The target is an HPr family phosphocarrier protein: MRFILDERRFGLVSFPRPKGRTRIPLEPLQGALEATLGVRFEIKRERLFGPKILSFMYMGERVKLRLQDSGDAQIDLGAVDDDVREIILEHIRQSHDFEAL

The starting design is an 86-residue helical minibinder: MSEEERRAAAEIRRRLERLKRKPRPSEGDFRELFELSAGILRRGRSPRKTLKRLFLQAEYLILRAPPSSRYKARFQRLSAEVNRRM

The site combines a target helix bearing I87, E90, H91 and Q94 with a loop residue, M59, so it offers hydrophobic side chains among polar and acidic ones. Binder helix 3 supplies most of the interface: K52, F55 and L56 gather around target M59, while E59, Y60 and L63 cover target I87. Helix 4 and the binder's tail add contacts, mostly at M59.

All structures and binding effects here are computed, and none has been tested experimentally. Each step makes substitutions in the incumbent, the best binder so far.

## Step 1: K52G, E59D, N83H

Grafting K52G, E59D and N83H onto the starting design greatly loosens its predicted grip. Binder K52 and N83 normally hydrogen-bond to the backbone of target M59, and E59 to target Y58 and H91. The variant has no reliable placement, perhaps because glycine removes one side chain while aspartate shortens another.

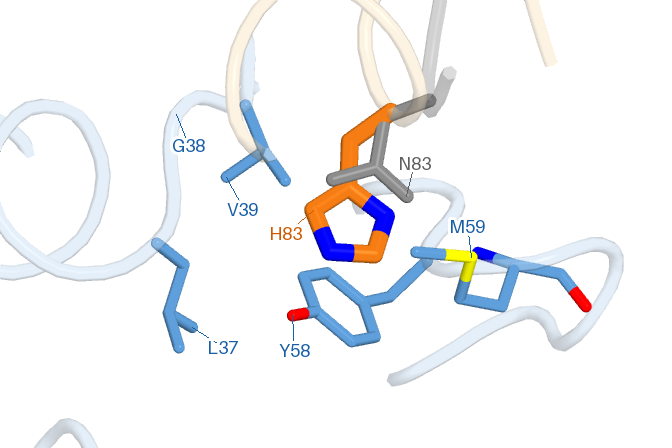
N83H overlaid on the earlier pose, with the old side chain gray, the new one orange and target residues, including Y58 and M59, blue. In every panel, a dashed line is a polar contact in that particular model; the discussion ignores those that don't recur across predictions.

## Step 2: E59P, L63R, N83G

Let's talk about E59P, L63R and N83G. They badly hurt predicted binding, and no convincing complex emerges. Proline probably disturbs helix 3, and arginine puts a charge where binder L63 rests against target I87, E90 and H91.

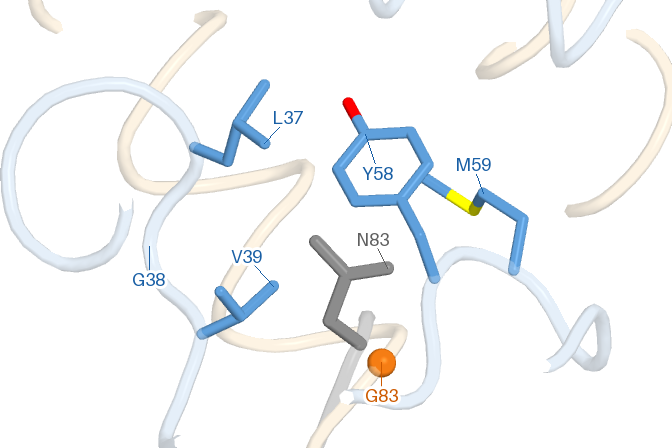
N83G overlaid on the earlier pose, near target Y58 and M59.

## Step 3: R45P, K49E

What R45P and K49E do, basically, is boost predicted binding. Neither position holds a lasting target contact before or after, so direct contacts don't explain the gain. Proline might stiffen the binder's loop, and glutamate might suit the start of helix 3. This becomes the incumbent.

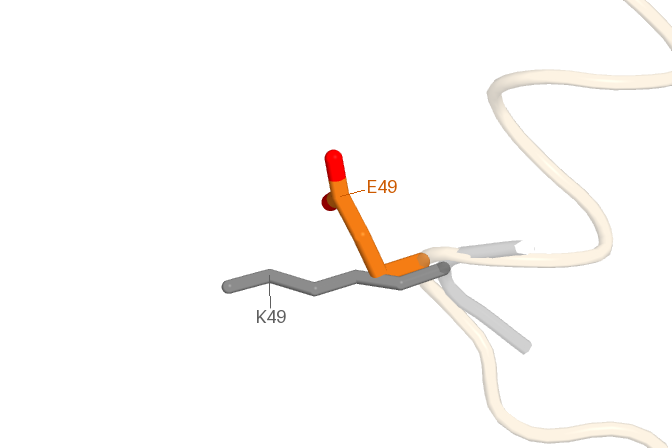
K49E, with no target residue close enough to draw.

## Step 4: K52N, A80S, M86I

Adding K52N, A80S and M86I sharply weakens the modeled grip. In the incumbent, K52 bonds to the target's M59 backbone and forms a salt bridge with its E61. Binder M86 also touches M59, while A80 has no regular partner. Asparagine cannot supply the charge, but with the variant's placement uncertain, the cause stays open.

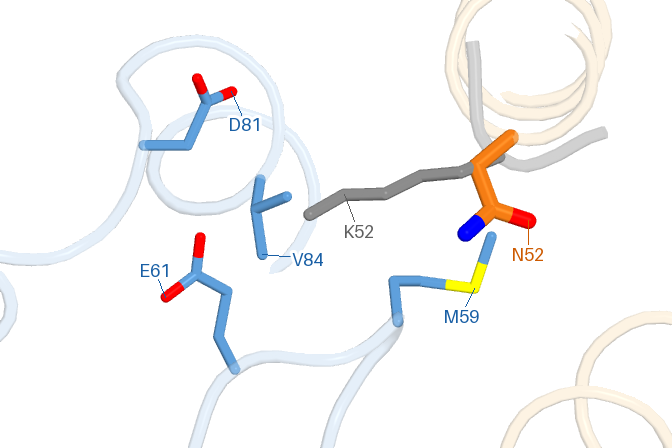
K52N beside target M59 and E61.

## Step 5: E59R, L63D

Consider E59R and L63D. They severely hurt predicted binding and leave the complex ill-defined. The first reverses the charge of a hydrogen-bond partner of target H91. The second replaces a leucine lying against target E90 with a carboxylate, which likely invites repulsion.

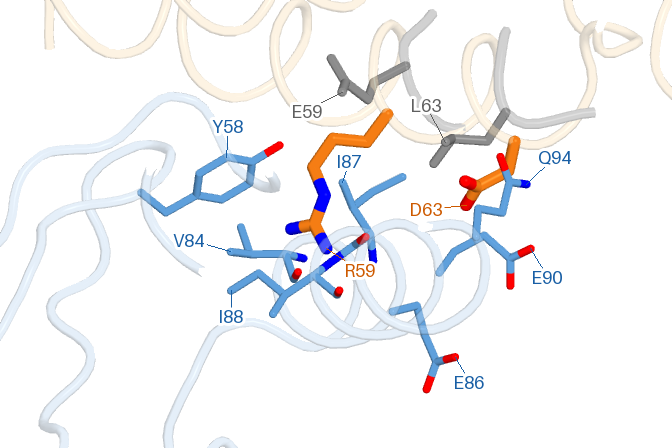
E59R and L63D overlaid on the earlier pose, near target I87, E90 and Q94.

## Step 6: R53K, N83L

What R53K and N83L do is cut predicted binding steeply. Binder R53, on helix 3, pairs with target D81 and D83, and binder N83 bonds to the target's M59 backbone. Lysine lacks arginine's broad, forked head, and leucine's side chain cannot hydrogen-bond. Either might explain why the variant finds no clear position.

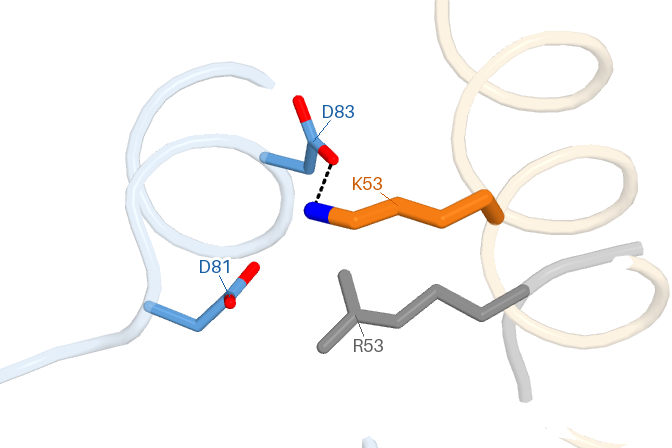
R53K with target D81 and D83.

## Step 7: K52H, L56Y, Y60D

Putting K52H, L56Y and Y60D into the incumbent greatly loosens its expected grip, and no dependable arrangement remains. Tyrosine may crowd binder L56's niche among target M59, D83 and V84. Aspartate seems a poor replacement for the Y60 ring against target I87, and histidine probably forfeits the salt bridge to target E61.

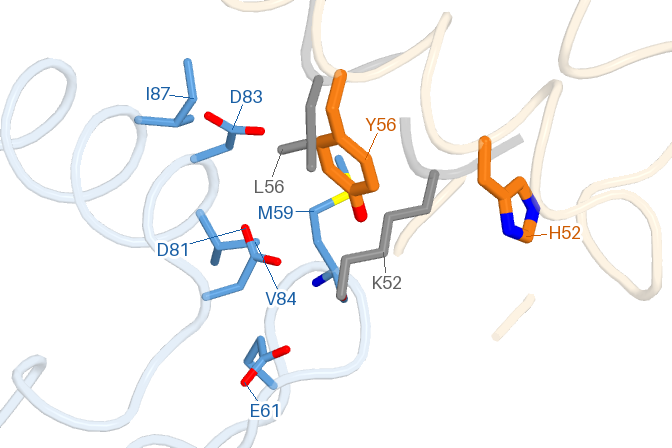
L56Y and K52H overlaid on the earlier pose, near target M59, E61 and V84.

## Step 8: R6E, L16Y, R42E

Let's turn to R6E, L16Y and R42E. They help predicted binding greatly, and all three carry forward. These positions in helices 1 and 2 make no persistent target contact before or after. Elsewhere, binder Y60 now touches and hydrogen-bonds to target D83, and binder A80 meets target G38. The benefit looks indirect, possibly through less surplus positive charge or a better-settled fold.

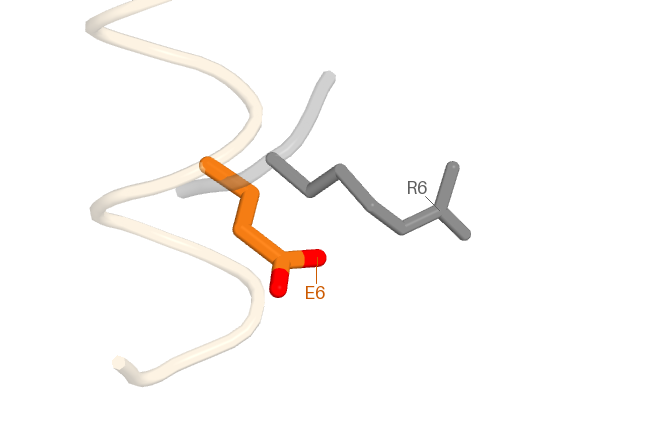
R6E, with no target residue near enough to show.

## Step 9: K52W, A58I, E59V

The effect of K52W, A58I and E59V is a large drop in predicted binding. Binder W52 leans on target M59 but gives up the E61 salt bridge. V59 still touches target I87 but loses M59 and the H91 hydrogen bond, while I58 stays off the interface. Binder F55 and Y60 also release target M59 and D83, respectively, suggesting a disturbance along helix 3.

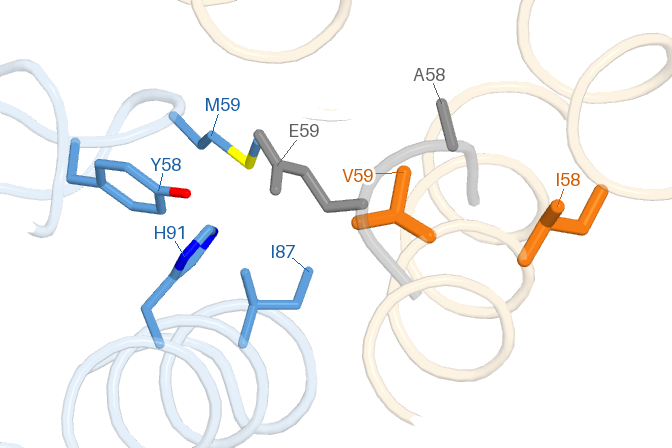
E59V and A58I with target M59, I87 and H91.

## Step 10: E59K, Q76W, V82A

Grafting on E59K, Q76W and V82A loosens the modeled grip considerably. Binder K59 hydrogen-bonds to target Y58 instead of H91. On helix 4, W76 trades a bond to the target's A35 backbone for contact with G38, and A82 scarcely reaches target M59. The links from binder K52 to target E61 and from Y60 to target D83 also go, and the new contacts apparently cannot compensate.

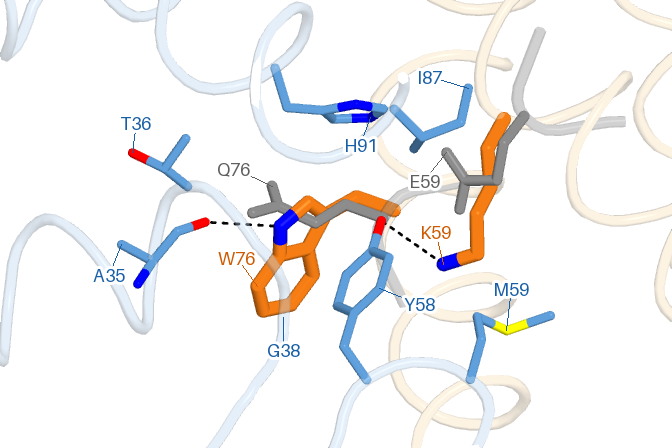
E59K and Q76W with target A35, G38, Y58 and H91.

## Step 11: L56G, L63D

Take L56G and L63D. They badly damage predicted binding, leaving no trustworthy placement. Between them, these binder leucines cover the target from M59 and V84 to I87 and H91, so replacing both probably strips away much of the hydrophobic contact.

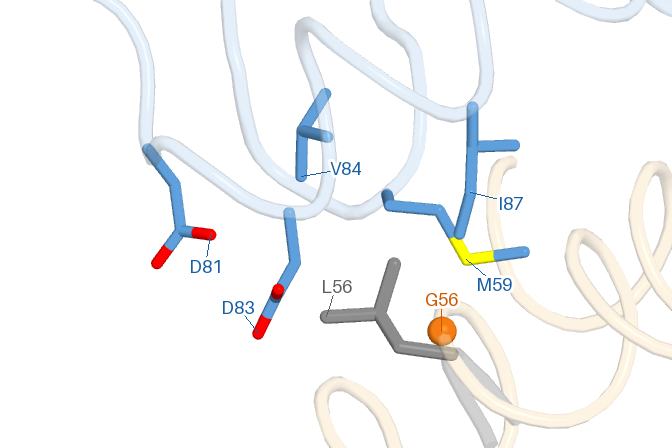
L56G overlaid on the earlier pose, near target M59, D83 and V84.

## Step 12: K52W, F55Y, R70P

What K52W, F55Y and R70P do is raise predicted binding, giving a new incumbent. Binder W52 and Y55 only graze target M59, the salt bridge to target E61 goes, and position 70 remains without a regular partner.

The binder shifts, however, and helix 1 joins the interface: R13 pairs with target D83 and K20 lies against target E86, although E17 comes near the like-charged D83. Binder E59 lets go of target I87 and H91, and Y60 loses its hydrogen bond to D83. The new seating plausibly outweighs these losses. K52W also appears in step 9, so its company seems to matter.

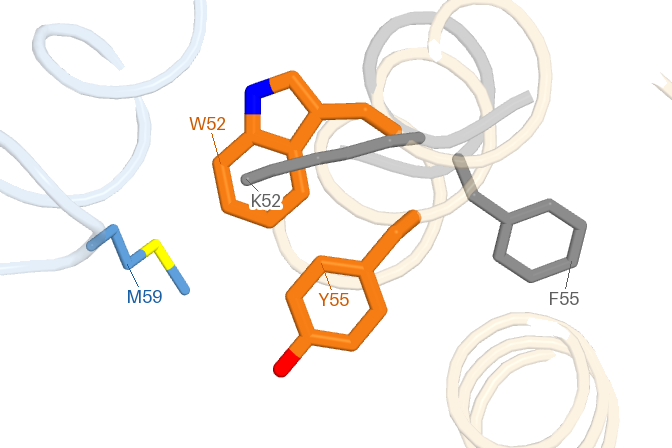
K52W and F55Y near target M59, with the old binder overlaid on the new pose.

## Step 13: Y16R, E59D, L63A

Introducing Y16R, E59D and L63A greatly weakens the predicted grip and leaves the docking uncertain. In the incumbent, Y16 brushes target D83, E59 rests on target M59, and L63 spans target I87, E90 and H91. The shorter side chains at 59 and 63 may leave those surfaces uncovered.

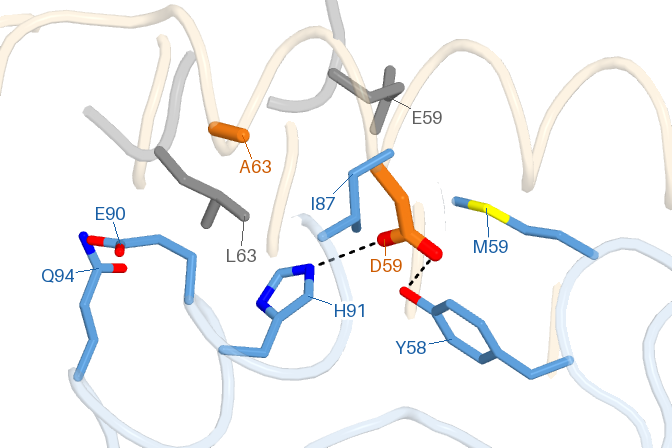
L63A and E59D with target M59, I87, E90 and H91.

## Step 14: K20R, L56F, Y60L

Let's look at K20R, L56F and Y60L. They hurt predicted binding severely, though the contacts hardly show why. Binder R20 retains target E86, L60 retains target E86, I87 and E90, and F56 adds target M59 to its partners. Even binder E17's close approach to target D83 disappears. Side-chain shape may matter more than simply touching the same residues.

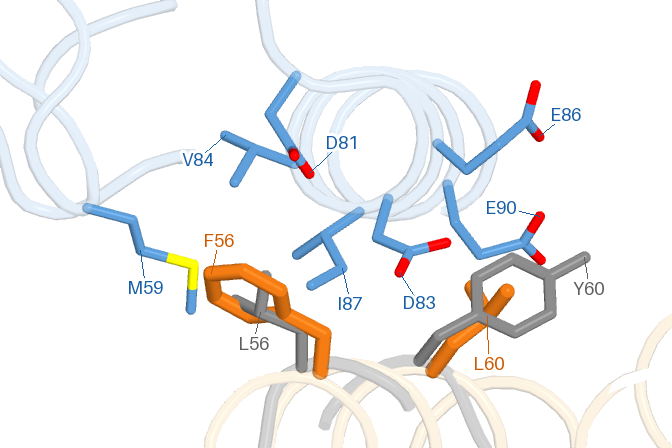
L56F and Y60L with target M59, V84, E86 and I87.

## Step 15: W52R, R53Q, R64H

Basically, W52R, R53Q and R64H reduce predicted binding drastically, with no credible complex to inspect. Binder W52 has little contact to lose, but glutamine cannot keep R53's salt bridges to target D81 and D83. Histidine may also fall short of target E90, which binder R64 reaches.

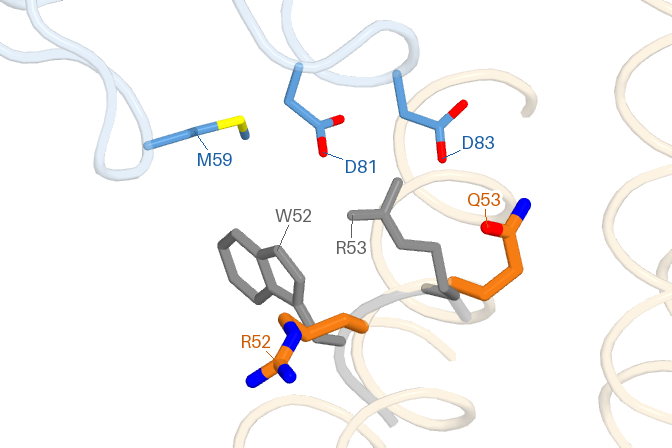
W52R and R53Q overlaid on the earlier pose, near target M59, D81 and D83.

## Step 16: E59T, L63Q, R64Q

Building E59T, L63Q and R64Q into the incumbent sharply loosens its computed grip, and its position becomes unclear. The original side chains cover target M59, I87, E90 and H91. Making 63 polar and removing the positive charge beside target E90 could both contribute, as could threonine's weaker preference for helices.

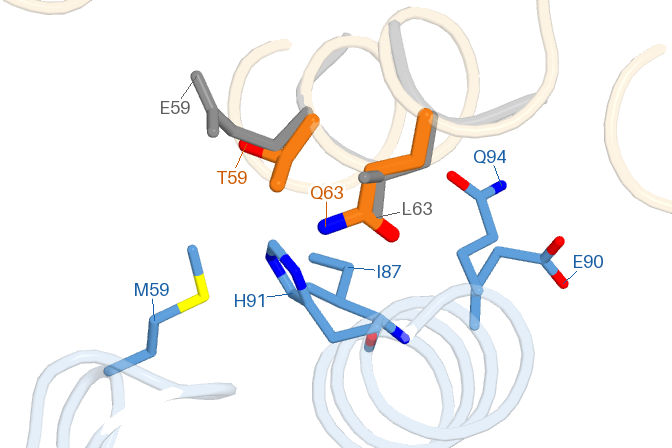
L63Q and E59T overlaid on the earlier pose, near target M59, I87 and H91.

## Step 17: Y16H, R53K, Y55F

Now for Y16H, R53K and Y55F. They hurt predicted binding badly, yet the contacts offer no explanation. Binder K53 still bridges target D81 and D83, while H16 and F55 still skim target D83 and M59. R53K also features in step 6, hinting that arginine's geometry matters, but neither step isolates it.

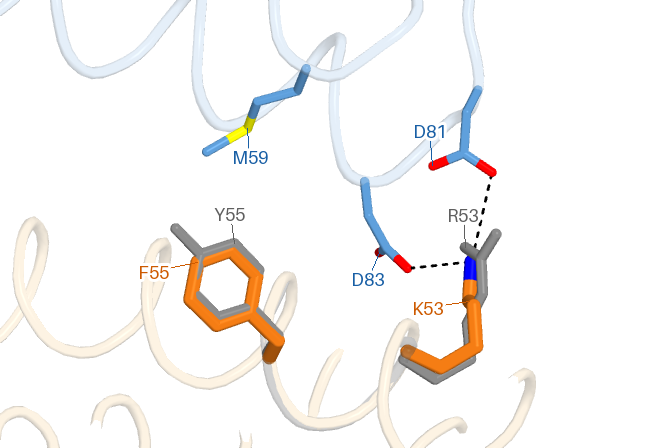
R53K and Y55F with target M59, D81 and D83.

## Step 18: G44N, L56V, A58V

What G44N, L56V and A58V do is reduce predicted binding. Binder V56 keeps leucine's partners and adds target M59, while 44 and 58 stay off the interface. Binder Y16 gains a hydrogen bond to target D83 and Y55 settles against M59, but K20 leaves target E86. These contacts don't clearly explain the decline; two new valines may destabilize helix 3.

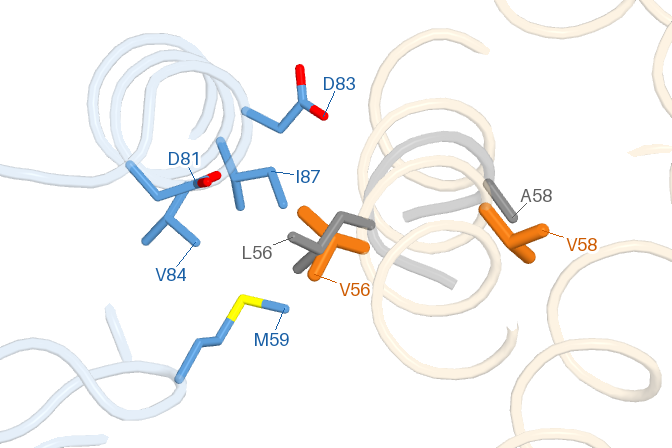
L56V and A58V with target M59, D83, V84 and I87.

## Step 19: K20Q, R64K

Grafting K20Q and R64K onto the incumbent greatly loosens its predicted grip. Binder Q20 now hardly reaches target E86, and K64 makes only glancing contact with target E90 and Q94. Losing close contact with both glutamates likely costs more than is gained by binder E17 moving clear of target D83.

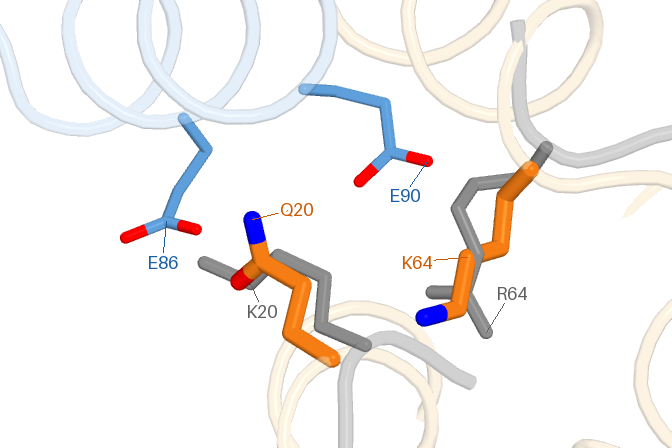
R64K and K20Q with target E86 and E90.

## The resulting design

The best design comes from step 12 and is predicted to bind far better than the start. It carries R6E, L16Y, R42E, R45P, K49E, K52W, F55Y and R70P.

Its sequence is: MSEEEERAAAEIRRRYERLKRKPRPSEGDFRELFELSAGILERGPSPRETLWRLYLQAEYLILRAPPSSPYKARFQRLSAEVNRRM

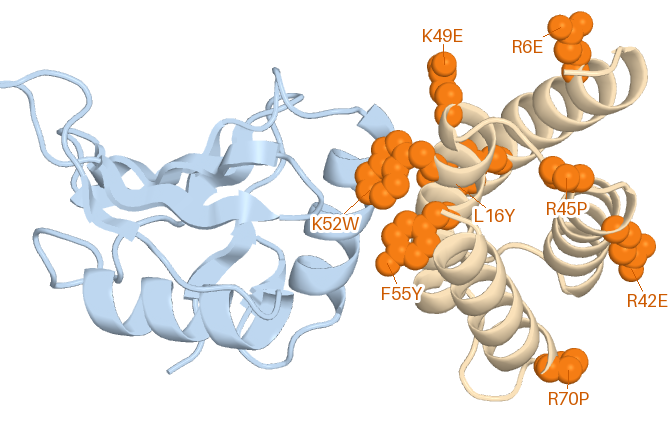
The final complex, with the target pale blue, the binder pale orange and side chains that differ from the start as orange spheres.

## What this target wants

The predictions favor a helix that covers the target's hydrophobic patch. Binder L56 lies over target D83, V84 and I87, and Y60 over E86, I87 and E90. Binder L63 covers target I87, E90 and H91, and its backbone hydrogen-bonds to Q94. Glutamate is preferred at binder 59, against target M59.

Around that patch, they favor long basic side chains facing the target's acids: binder R53 at D81 and D83, R13 at D83, K20 at E86, and R64 at E90. Positive charge elsewhere looks dispensable, since every gain removes some from outside the interface.

The changes to avoid are small or polar residues at binder 63, resizing L56, replacing E59 or Y60, and even conservative swaps at K20, R53 or R64. Because substitutions always come in groups, these preferences for single positions remain inferences.